The target was a 2EXR domain-containing protein from leotiomyceta fungi, possibly a single domain of the full protein.

Target sequence: MAAFRLFPHLPFELRSRIWELTVEPRTVEVRVKKDNGLWGKILHVTSSTPVPAVLQVCHESRNQGLYQQAFKFPSGVEPRYVWVNFEIDMISIGDTYFDTIEPAERQLIRRLTIQRENTDSFFHSESQELHLYFNLEEMHVICEDGLLAWQDAWEYVYWPCPKENIRFIDKETGQIAMNGWQLGDPK

The starting design was a 66-residue minibinder: MRRRFRFRSPELARKYEIWSKIYKRDIKRLQKEYRRNGSLSKESEELFLILRELRPYFRKLMIVVP

Predicted structure:
């Protein structure tokens, strides 16, 4: 508490470093609302992820440039956005189609979480679109059908990031496995 | 978006249909066992490895049409 009383008296460079220290990695939920089901026009982004606290403290903290507004889907009637730090945040798009995310934002995504079932349609078609995310460094796959159905994923999918940076997560239990794991391996 | 598929012959299409039903049934059962116990029995593990070995062959029978 004493630091709050002294904060306004610190040099700007020290105050800026303190604001930067408040930034920590988050998973940012990104979903889309459409006006007529799956095939409808995109209205806007939706997210259950809270606004970062640093943006809500004061004018100085908000203006540090620690987060940017993203996912403003240009065809939307009502402009909405989410606050993202693309350097450190994990972007969770769930089962959103890969090409629904605009190209300008795809290139900014370094960490991606998706939710899928390992279907023949995913194998033959959707997984090929993963190359659209060409700056991806890390990936999580939430496995709707469980980990066993995904144990062969390294053989059939051209993953857009190093395989050692891919995690498979059982949707029901939260159990985590690396790409290429064997039955009985510790997680 | 509709996925259209074809097979090189009606015989291969029938084999794929049989396989698809067996795979869906058996992988679901194996997944429940794995979630419950943290592992598979020796017999269940053998079945799983057979299913995993066969999956690429049957996936390649399906030719996706644009």
């Amino acid at each position: 508490m004493a630091a709050f009383r002294l904060f306004p008296h610190l040099p700007f460079e020290l105050r800026s470093r303190i604001w930067e220290l408040t930034v920590e990695p988050r998973t940012v939920e990104v979903r889309v609302k459409k006006d007529n089901g799956l095939w409808g026009k995109i209205l806007h982004v939706t997210s259950s992820t809270p606004v970062p606290a640093v943006l809500q403290v004061c004018h100085e903290s908000r203006n540090q440039g620690l987060y940017q507004q993203a996912f403003k889907f240009p065809s939307g009637v009502e402009p909405r956005y989410v606050w993202v730090n693309f350097e450190i945040d994990m972007i969770s798009i769930g089962d959103t189609y890969f090409d629904t995310i605009e190209p300008a934002e795809r290139q900014l995504i370094r960490r991606l979480t998706i939710q899928r079932e390992n279907t023949d349609s995913f194998f033959h078609s959707e997984s090929q679109e993963l190359h659209l995310y060409f700056n991806l460094e890390e990936m999580h796959v939430i496995c709707e059908d469980g980990l066993l159905a995904w144990q062969d994923a390294w053989e059939y999918v051209y993953w857009p990031c190093p395989k050692e940076n891919i995690r498979f997560i059982d949707k029901e239990t939260g159990q985590i496995a690396m790409n290429g794991w064997q039955l009985g391996d510790p997680k | 978006m509709r996925r259209r598929f074809r097979f090189r012959s009606p015989e291969l299409a029938r084999k794929y249909e049989i396989w698809s039903k067996i795979y869906k049934r058996d992988i679901k059962r194996l997944q429940k066992e794995y979630r419950r116990n943290g592992s598979l029995s020796k017999e269940s593990e053998e079945l799983f490895l057979i299913l995993r070995e066969l999956r690429p062959y049957f996936r390649k029978l399906m030719i996706v049409v644009p």

The site took in the target's helical stretches around Asp120 to Ser125 and Leu147 to Tyr156, neighboring strands and loops, and the tail around Leu183. The binder met it with two helices and their flanking loops. Residues numbered up to 66 below are the binder's, and higher numbers are the target's. All structures and binding outcomes here were predicted by computation, and none was measured.

The first design had glutamine in place of Met1, which grazed the target's Tyr97, and glutamate in place of Arg59. From the second helix, Arg59 had formed a salt bridge with Asp120, hydrogen-bonded to Asn118, Thr119 and His124, and rested against Phe123. The calculation strongly disfavored the pair relative to the start, and gave no reliable pose. A negative charge beside Asp120 was the likelier cause.

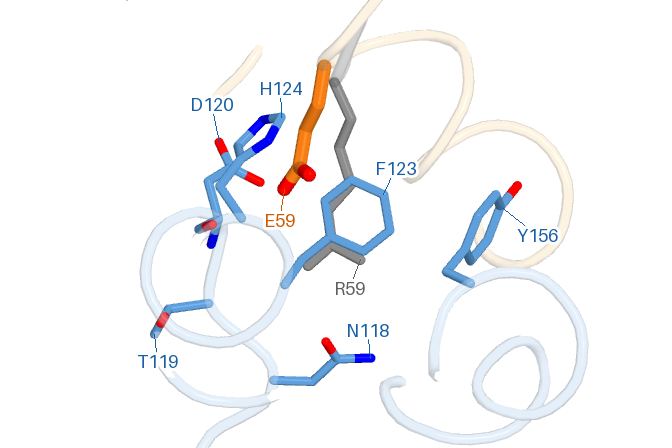
Glutamate in place of Arg59, overlaid on the earlier pose near Asn118, Asp120 and His124, with the old side chain gray, the new one orange and target residues blue. Each close-up shows one of several predicted models, with close polar atoms joined by dashes; some don't hold up in repeat predictions, and the text doesn't count them.

Next came tryptophan in place of Arg59 and histidine in place of Arg35, which reached from the first helix to form salt bridges with the target's Asp170 and Glu172. This design ranked far below the start. The model could not place it with confidence, perhaps because two acidic patches had lost their positive partners at once.

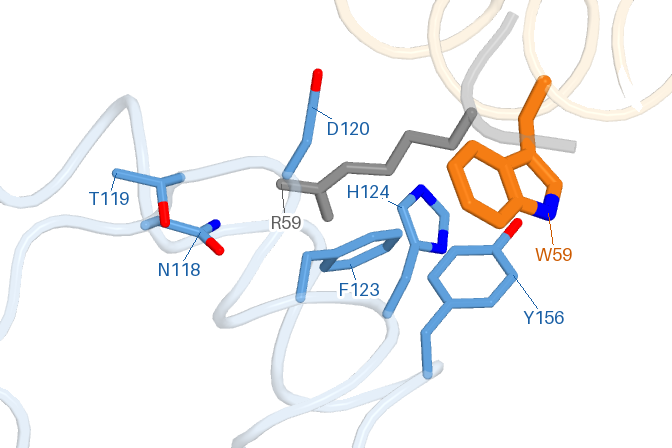
Tryptophan in place of Arg59, with the target's Asn118, Asp120, Phe123 and His124.

Another design put arginine in place of Ile27, which lay against the target's Leu148 and Ala149, and lysine in place of Arg55. That second-helix arginine paired with Asp152 and hydrogen-bonded to the backbones of Asn118 and Ala149. The predicted effect was strongly negative, with no dependable pose. Lysine kept the charge but lacked arginine's branched array of hydrogen-bond donors, while Arg27 brought charge to a nonpolar contact; either could have been responsible.

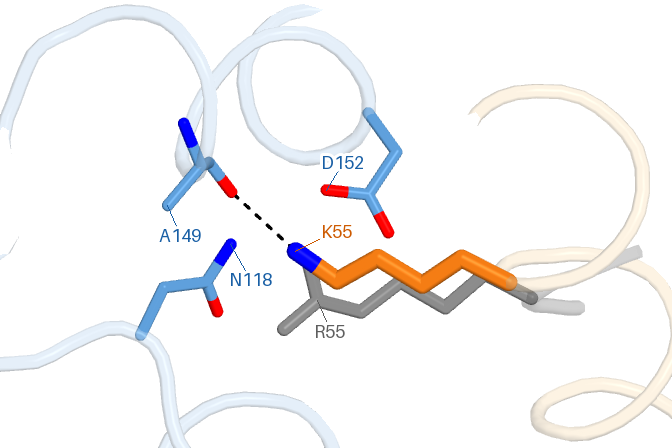
Lysine in place of Arg55, with the target's Asn118, Ala149 and Asp152.

Methionine in place of Leu40, a loop residue touching the target's Leu148 and Leu183, was combined with leucine in place of Arg59, the partner of Asp120. By the model, this design was much less likely to bind, and its position was uncertain. Methionine preserved nonpolar character, so suspicion fell mainly on the loss of Arg59's polar bonds.

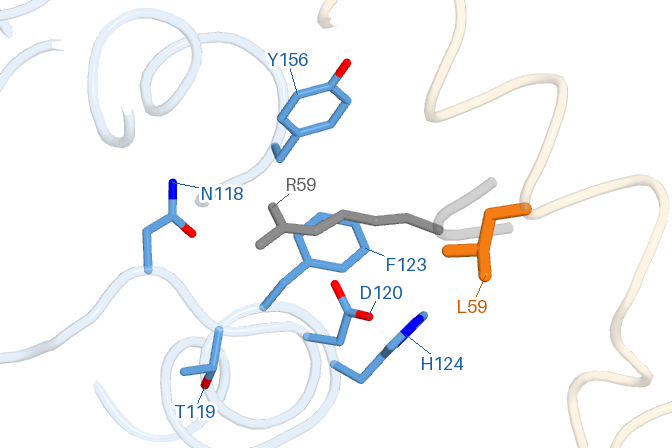
Leucine in place of Arg59, overlaid on the earlier pose near Asn118, Asp120 and Phe123.

Two replacements on the second helix followed: aspartate in place of Glu45, which lay against the target's Leu183, and alanine in place of Arg52, which only brushed Gln151 and Asp152. They were predicted to be very harmful, and no firm pose emerged. Such modest contacts did not explain so large a loss.

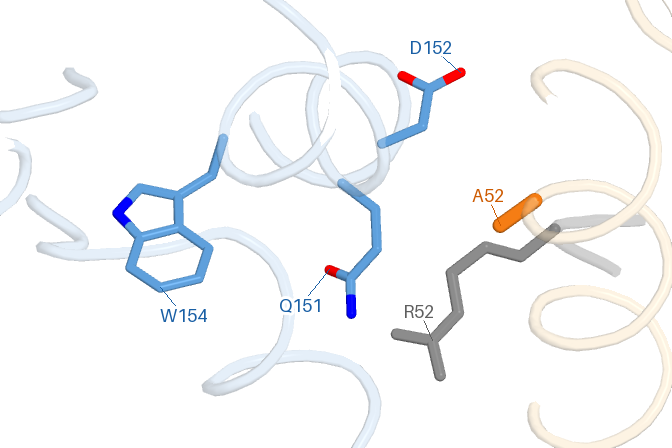
Alanine in place of Arg52, with the target's Gln151, Asp152 and Trp154.

In the binder's terminal loops, histidine went in place of Arg3, which hydrogen-bonded to the target's Ser125, and glutamine in place of Met62, which lay against Asp120 and His124. The calculation favored this design over the start, making it the best design so far, and both replacements were carried forward. His3 still touched Ser125, though without the hydrogen bond in this structure. Gln62 kept methionine's packing and added hydrogen bonds to Asp120 and His124. An amide plausibly suited these polar neighbors better, but its contribution was not separated from that of His3.

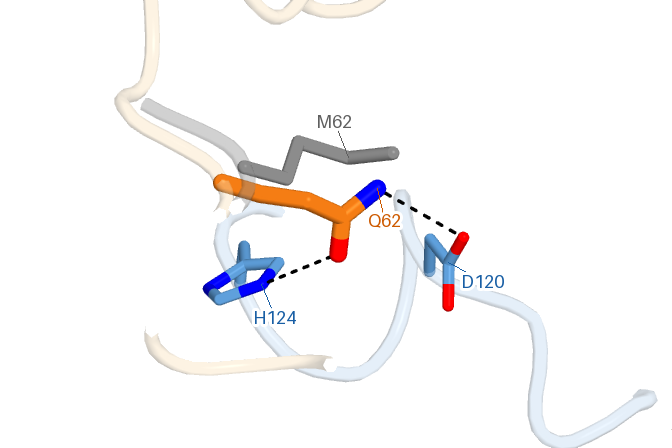
Glutamine in place of Met62, with the target's Asp120 and His124.

On that background, leucine in place of Arg55 was joined by tyrosine in place of Arg59. Both arginines now paired with the target's Asp152, and Arg59 also with Asp120. The design ranked far lower than the best design so far and had no trustworthy pose. Neutral side chains presumably left those carboxylates without compensating charge.

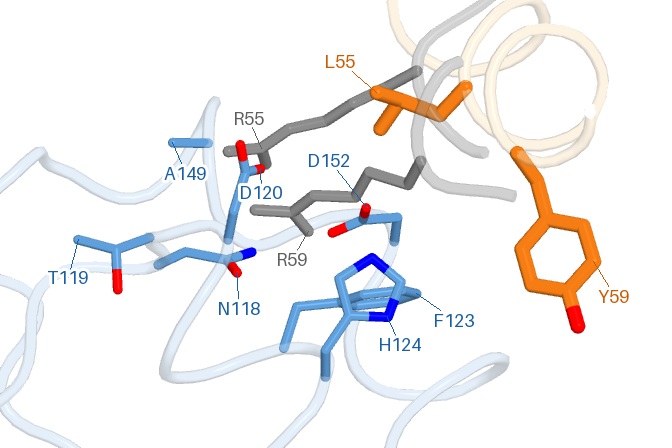
Leucine in place of Arg55 and tyrosine in place of Arg59, overlaid on the earlier pose near Asn118, Asp120 and Asp152.

The next design carried lysine in place of Phe5, a loop residue now resting on the target's Asp120 and His124, and leucine in place of Glu45, beside Leu183. The predicted effect was sharply negative, leaving the pose unresolved. Leucine seemed a reasonable neighbor for Leu183, so the missing aromatic ring at position 5 may have mattered more.

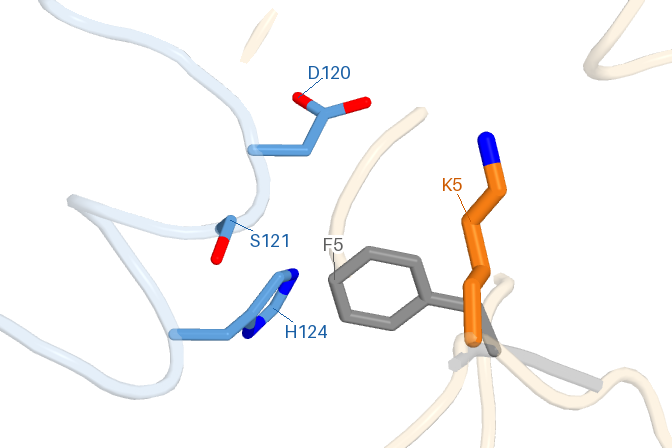
Lysine in place of Phe5, overlaid on the earlier pose near Asp120, Ser121 and His124.

Leucine in place of Tyr23, a first-helix residue in faint contact with the target's Ala149, came with glutamine in place of Arg55, the partner of Asp152. The model judged binding much less likely and settled on no clear arrangement. Glutamine could donate hydrogen bonds, but it was shorter and uncharged, which probably made it a poor substitute.

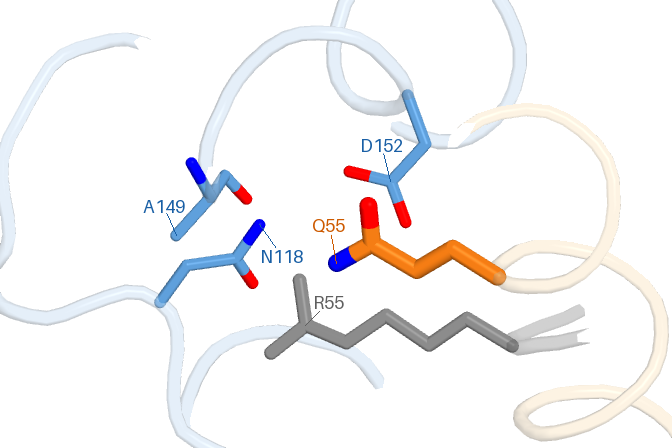
Glutamine in place of Arg55, overlaid on the earlier pose near Asn118, Ala149 and Asp152.

Around the target's Leu148, methionine went in place of Gln31 and asparagine in place of Phe48. Gln31 had hydrogen-bonded from the first helix to the backbones of Leu147 and Leu148, while Phe48, on the second, contacted Leu148, Gln151 and Leu183. This combination was heavily disfavored by the calculation, with no credible pose. It put a nonpolar side chain against backbone polar groups and a small polar one against leucines, and both were plausible mismatches.

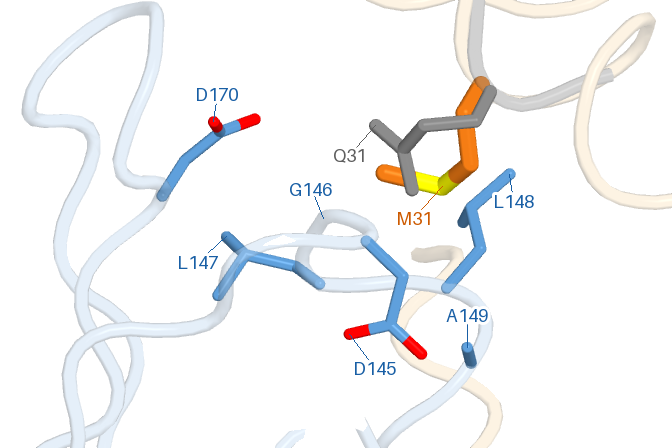
Methionine in place of Gln31, overlaid on the earlier pose near Gly146, Leu147 and Leu148.

A further design had histidine in place of Arg55, which bridged the target's Asn118, Ala149 and Asp152, and methionine in place of Pro56, which touched Tyr156. It ranked much lower than the best design so far. Met56 spread across Phe123, Asp152 and Tyr156, but His55 only skimmed Asp120 and Asp152. The extra packing apparently could not make up for the lost salt bridge and backbone bonds, although removing proline may also have altered the helix.

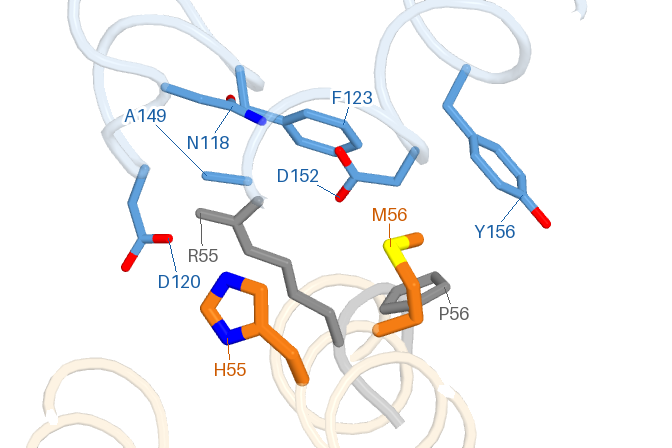
Methionine in place of Pro56 and histidine in place of Arg55, with the target's Phe123, Asp152 and Tyr156.

Arginine in place of His3, next to the target's Ser125, was paired with asparagine in place of Phe48, which lay against Leu148 and Leu183. The pair was predicted to be severely harmful, and no convincing complex formed. Since the starting design had accommodated Arg3, the loss of Phe48's broad nonpolar face was the more likely explanation.

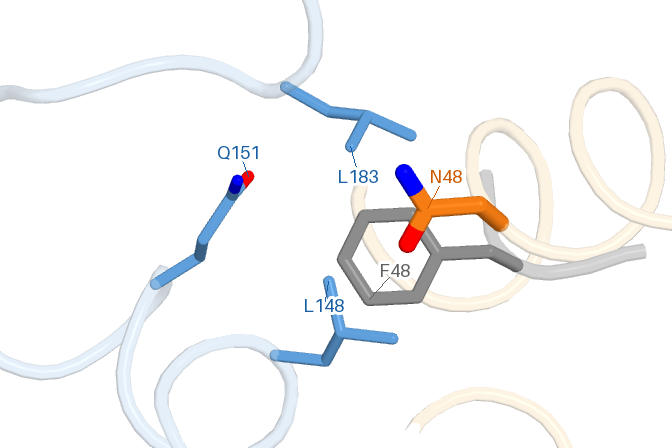
Asparagine in place of Phe48, overlaid on the earlier pose near Leu148, Gln151 and Leu183.

Tyrosine in place of Phe48, at the same leucine patch, accompanied valine in place of Arg55, opposite the target's Asp152. Predicted binding became far less likely, and the pose was indeterminate. Valine could make none of arginine's side-chain bonds, which may have sufficed, so tolerance for the added hydroxyl at position 48 remained unknown.

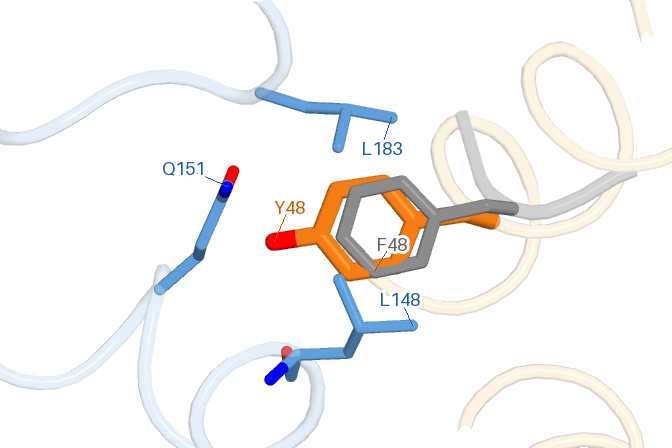
Tyrosine in place of Phe48, overlaid on the earlier pose near Leu148, Gln151 and Leu183.

Then came glutamine in place of Arg52, which by now hydrogen-bonded to the target's Gln151 and Gln182, and tyrosine in place of Arg55, the partner of Asp152. The calculation strongly disfavored them and offered no secure placement. Tyrosine had length, but probably could not reproduce arginine's charge pairing and backbone bonds.

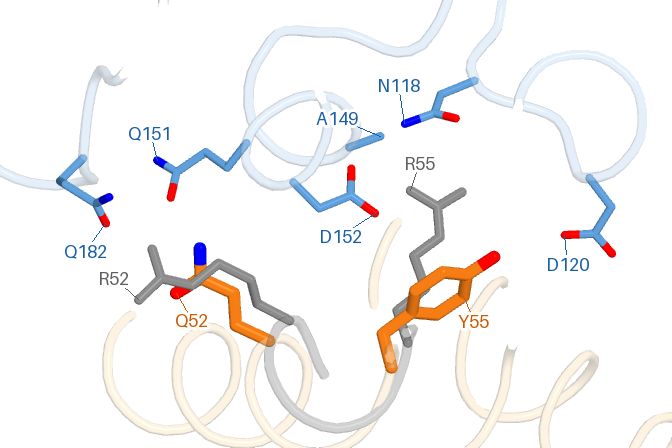
Tyrosine in place of Arg55 and glutamine in place of Arg52, overlaid on the earlier pose near Gln151, Asp152 and Gln182.

The same positions then received serine in place of Arg52 and histidine in place of Arg55. The predicted effect was negative and large, without a reliable pose. Both side chains were likely too short to maintain the arginines' bonds around the target's Gln151 and Asp152.

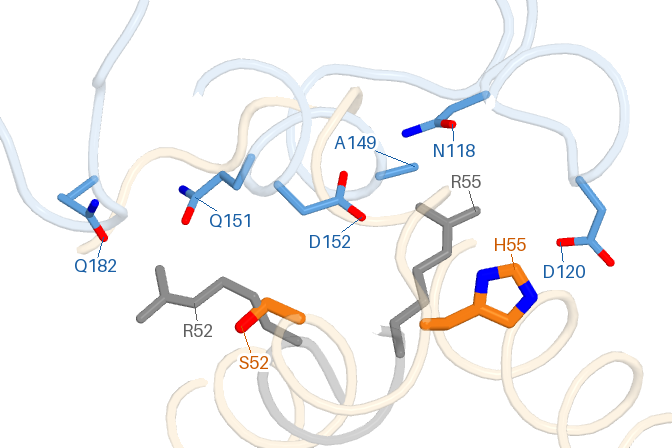
Histidine in place of Arg55 and serine in place of Arg52, overlaid on the earlier pose near Gln151, Asp152 and Gln182.

Early in the second helix, arginine went in place of Lys42, which had no lasting target contact, and phenylalanine in place of Glu45, which touched Leu183. This design ranked higher and became the best design so far, with both replacements retained. Arg42 lay against the target's Pro186 and hydrogen-bonded to its backbone, while Phe45 covered Leu183, Gly184, Asp185 and Pro186. Ile27 also gained contact with Leu148. A broader hold on the target's tail was the likely benefit, though neither replacement was tried alone. The ring offered more surface than the aspartate or leucine tried earlier, but those designs had carried other replacements too.

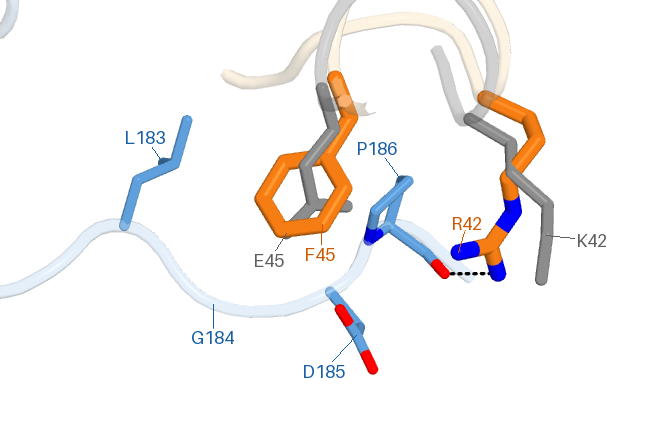
Phenylalanine in place of Glu45 and arginine in place of Lys42, with the target's Leu183, Gly184, Asp185 and Pro186.

Glutamine in place of Met1, which now had no persistent target contact, was combined with methionine in place of Gln31, still bonded to the backbones of the target's Leu147 and Leu148. By the model, this design was far less likely to bind than the best design so far, and it could not be positioned confidently. With Met1 contributing little, the result pointed to Gln31's hydrogen bonds, which methionine could not supply.

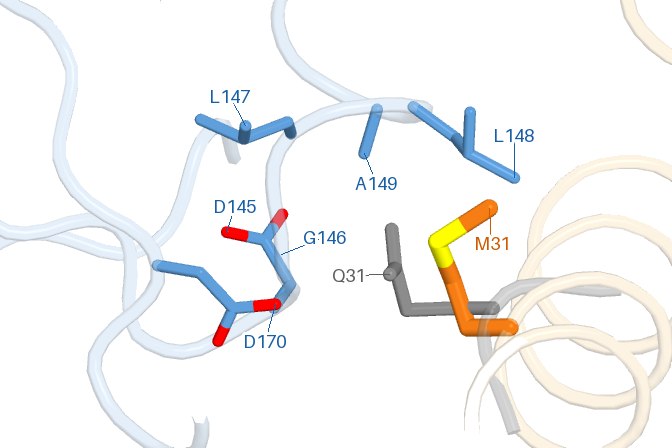
Methionine in place of Gln31, overlaid on the earlier pose near Gly146, Leu147 and Leu148.

The best design overall carried His3, Arg42, Phe45 and Gln62. It ranked far higher than the start, and its interface was predicted with confidence.

Final sequence: MRHRFRFRSPELARKYEIWSKIYKRDIKRLQKEYRRNGSLSRESFELFLILRELRPYFRKLQIVVP

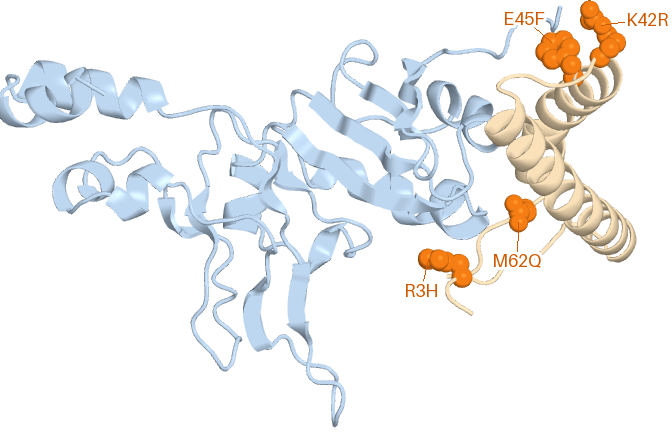
The whole final complex, with the target pale blue, the binder pale orange and side chains that differ from the start as orange spheres.

The predictions favored a binder that met this target's aspartates and exposed backbone with arginine: Arg55 at Asp152, Asn118 and Ala149, and Arg59 at Asp120, Asp152, Asn118 and Thr119. Every design that replaced either ranked far lower, though each also carried a second replacement. Around the target's Leu148 and Leu183, the favored arrangement was nonpolar packing from Ile27, Leu40 and Phe48, with the amide of Gln31 bonding to the adjacent backbone.

At the edges, the predictions favored Phe45 together with Arg42 along the target's tail, and Gln62 together with His3 by the helix bearing Asp120, His124 and Ser125. Phe5 on His124, Arg35 at Asp170 and Arg52 at Gln151 also appeared worth keeping, on weaker evidence. The choices to avoid, by the model, were acidic or neutral side chains at position 59, shorter or uncharged ones at 55, a small polar residue at 48, and a side chain at 31 unable to hydrogen-bond to the target's backbone.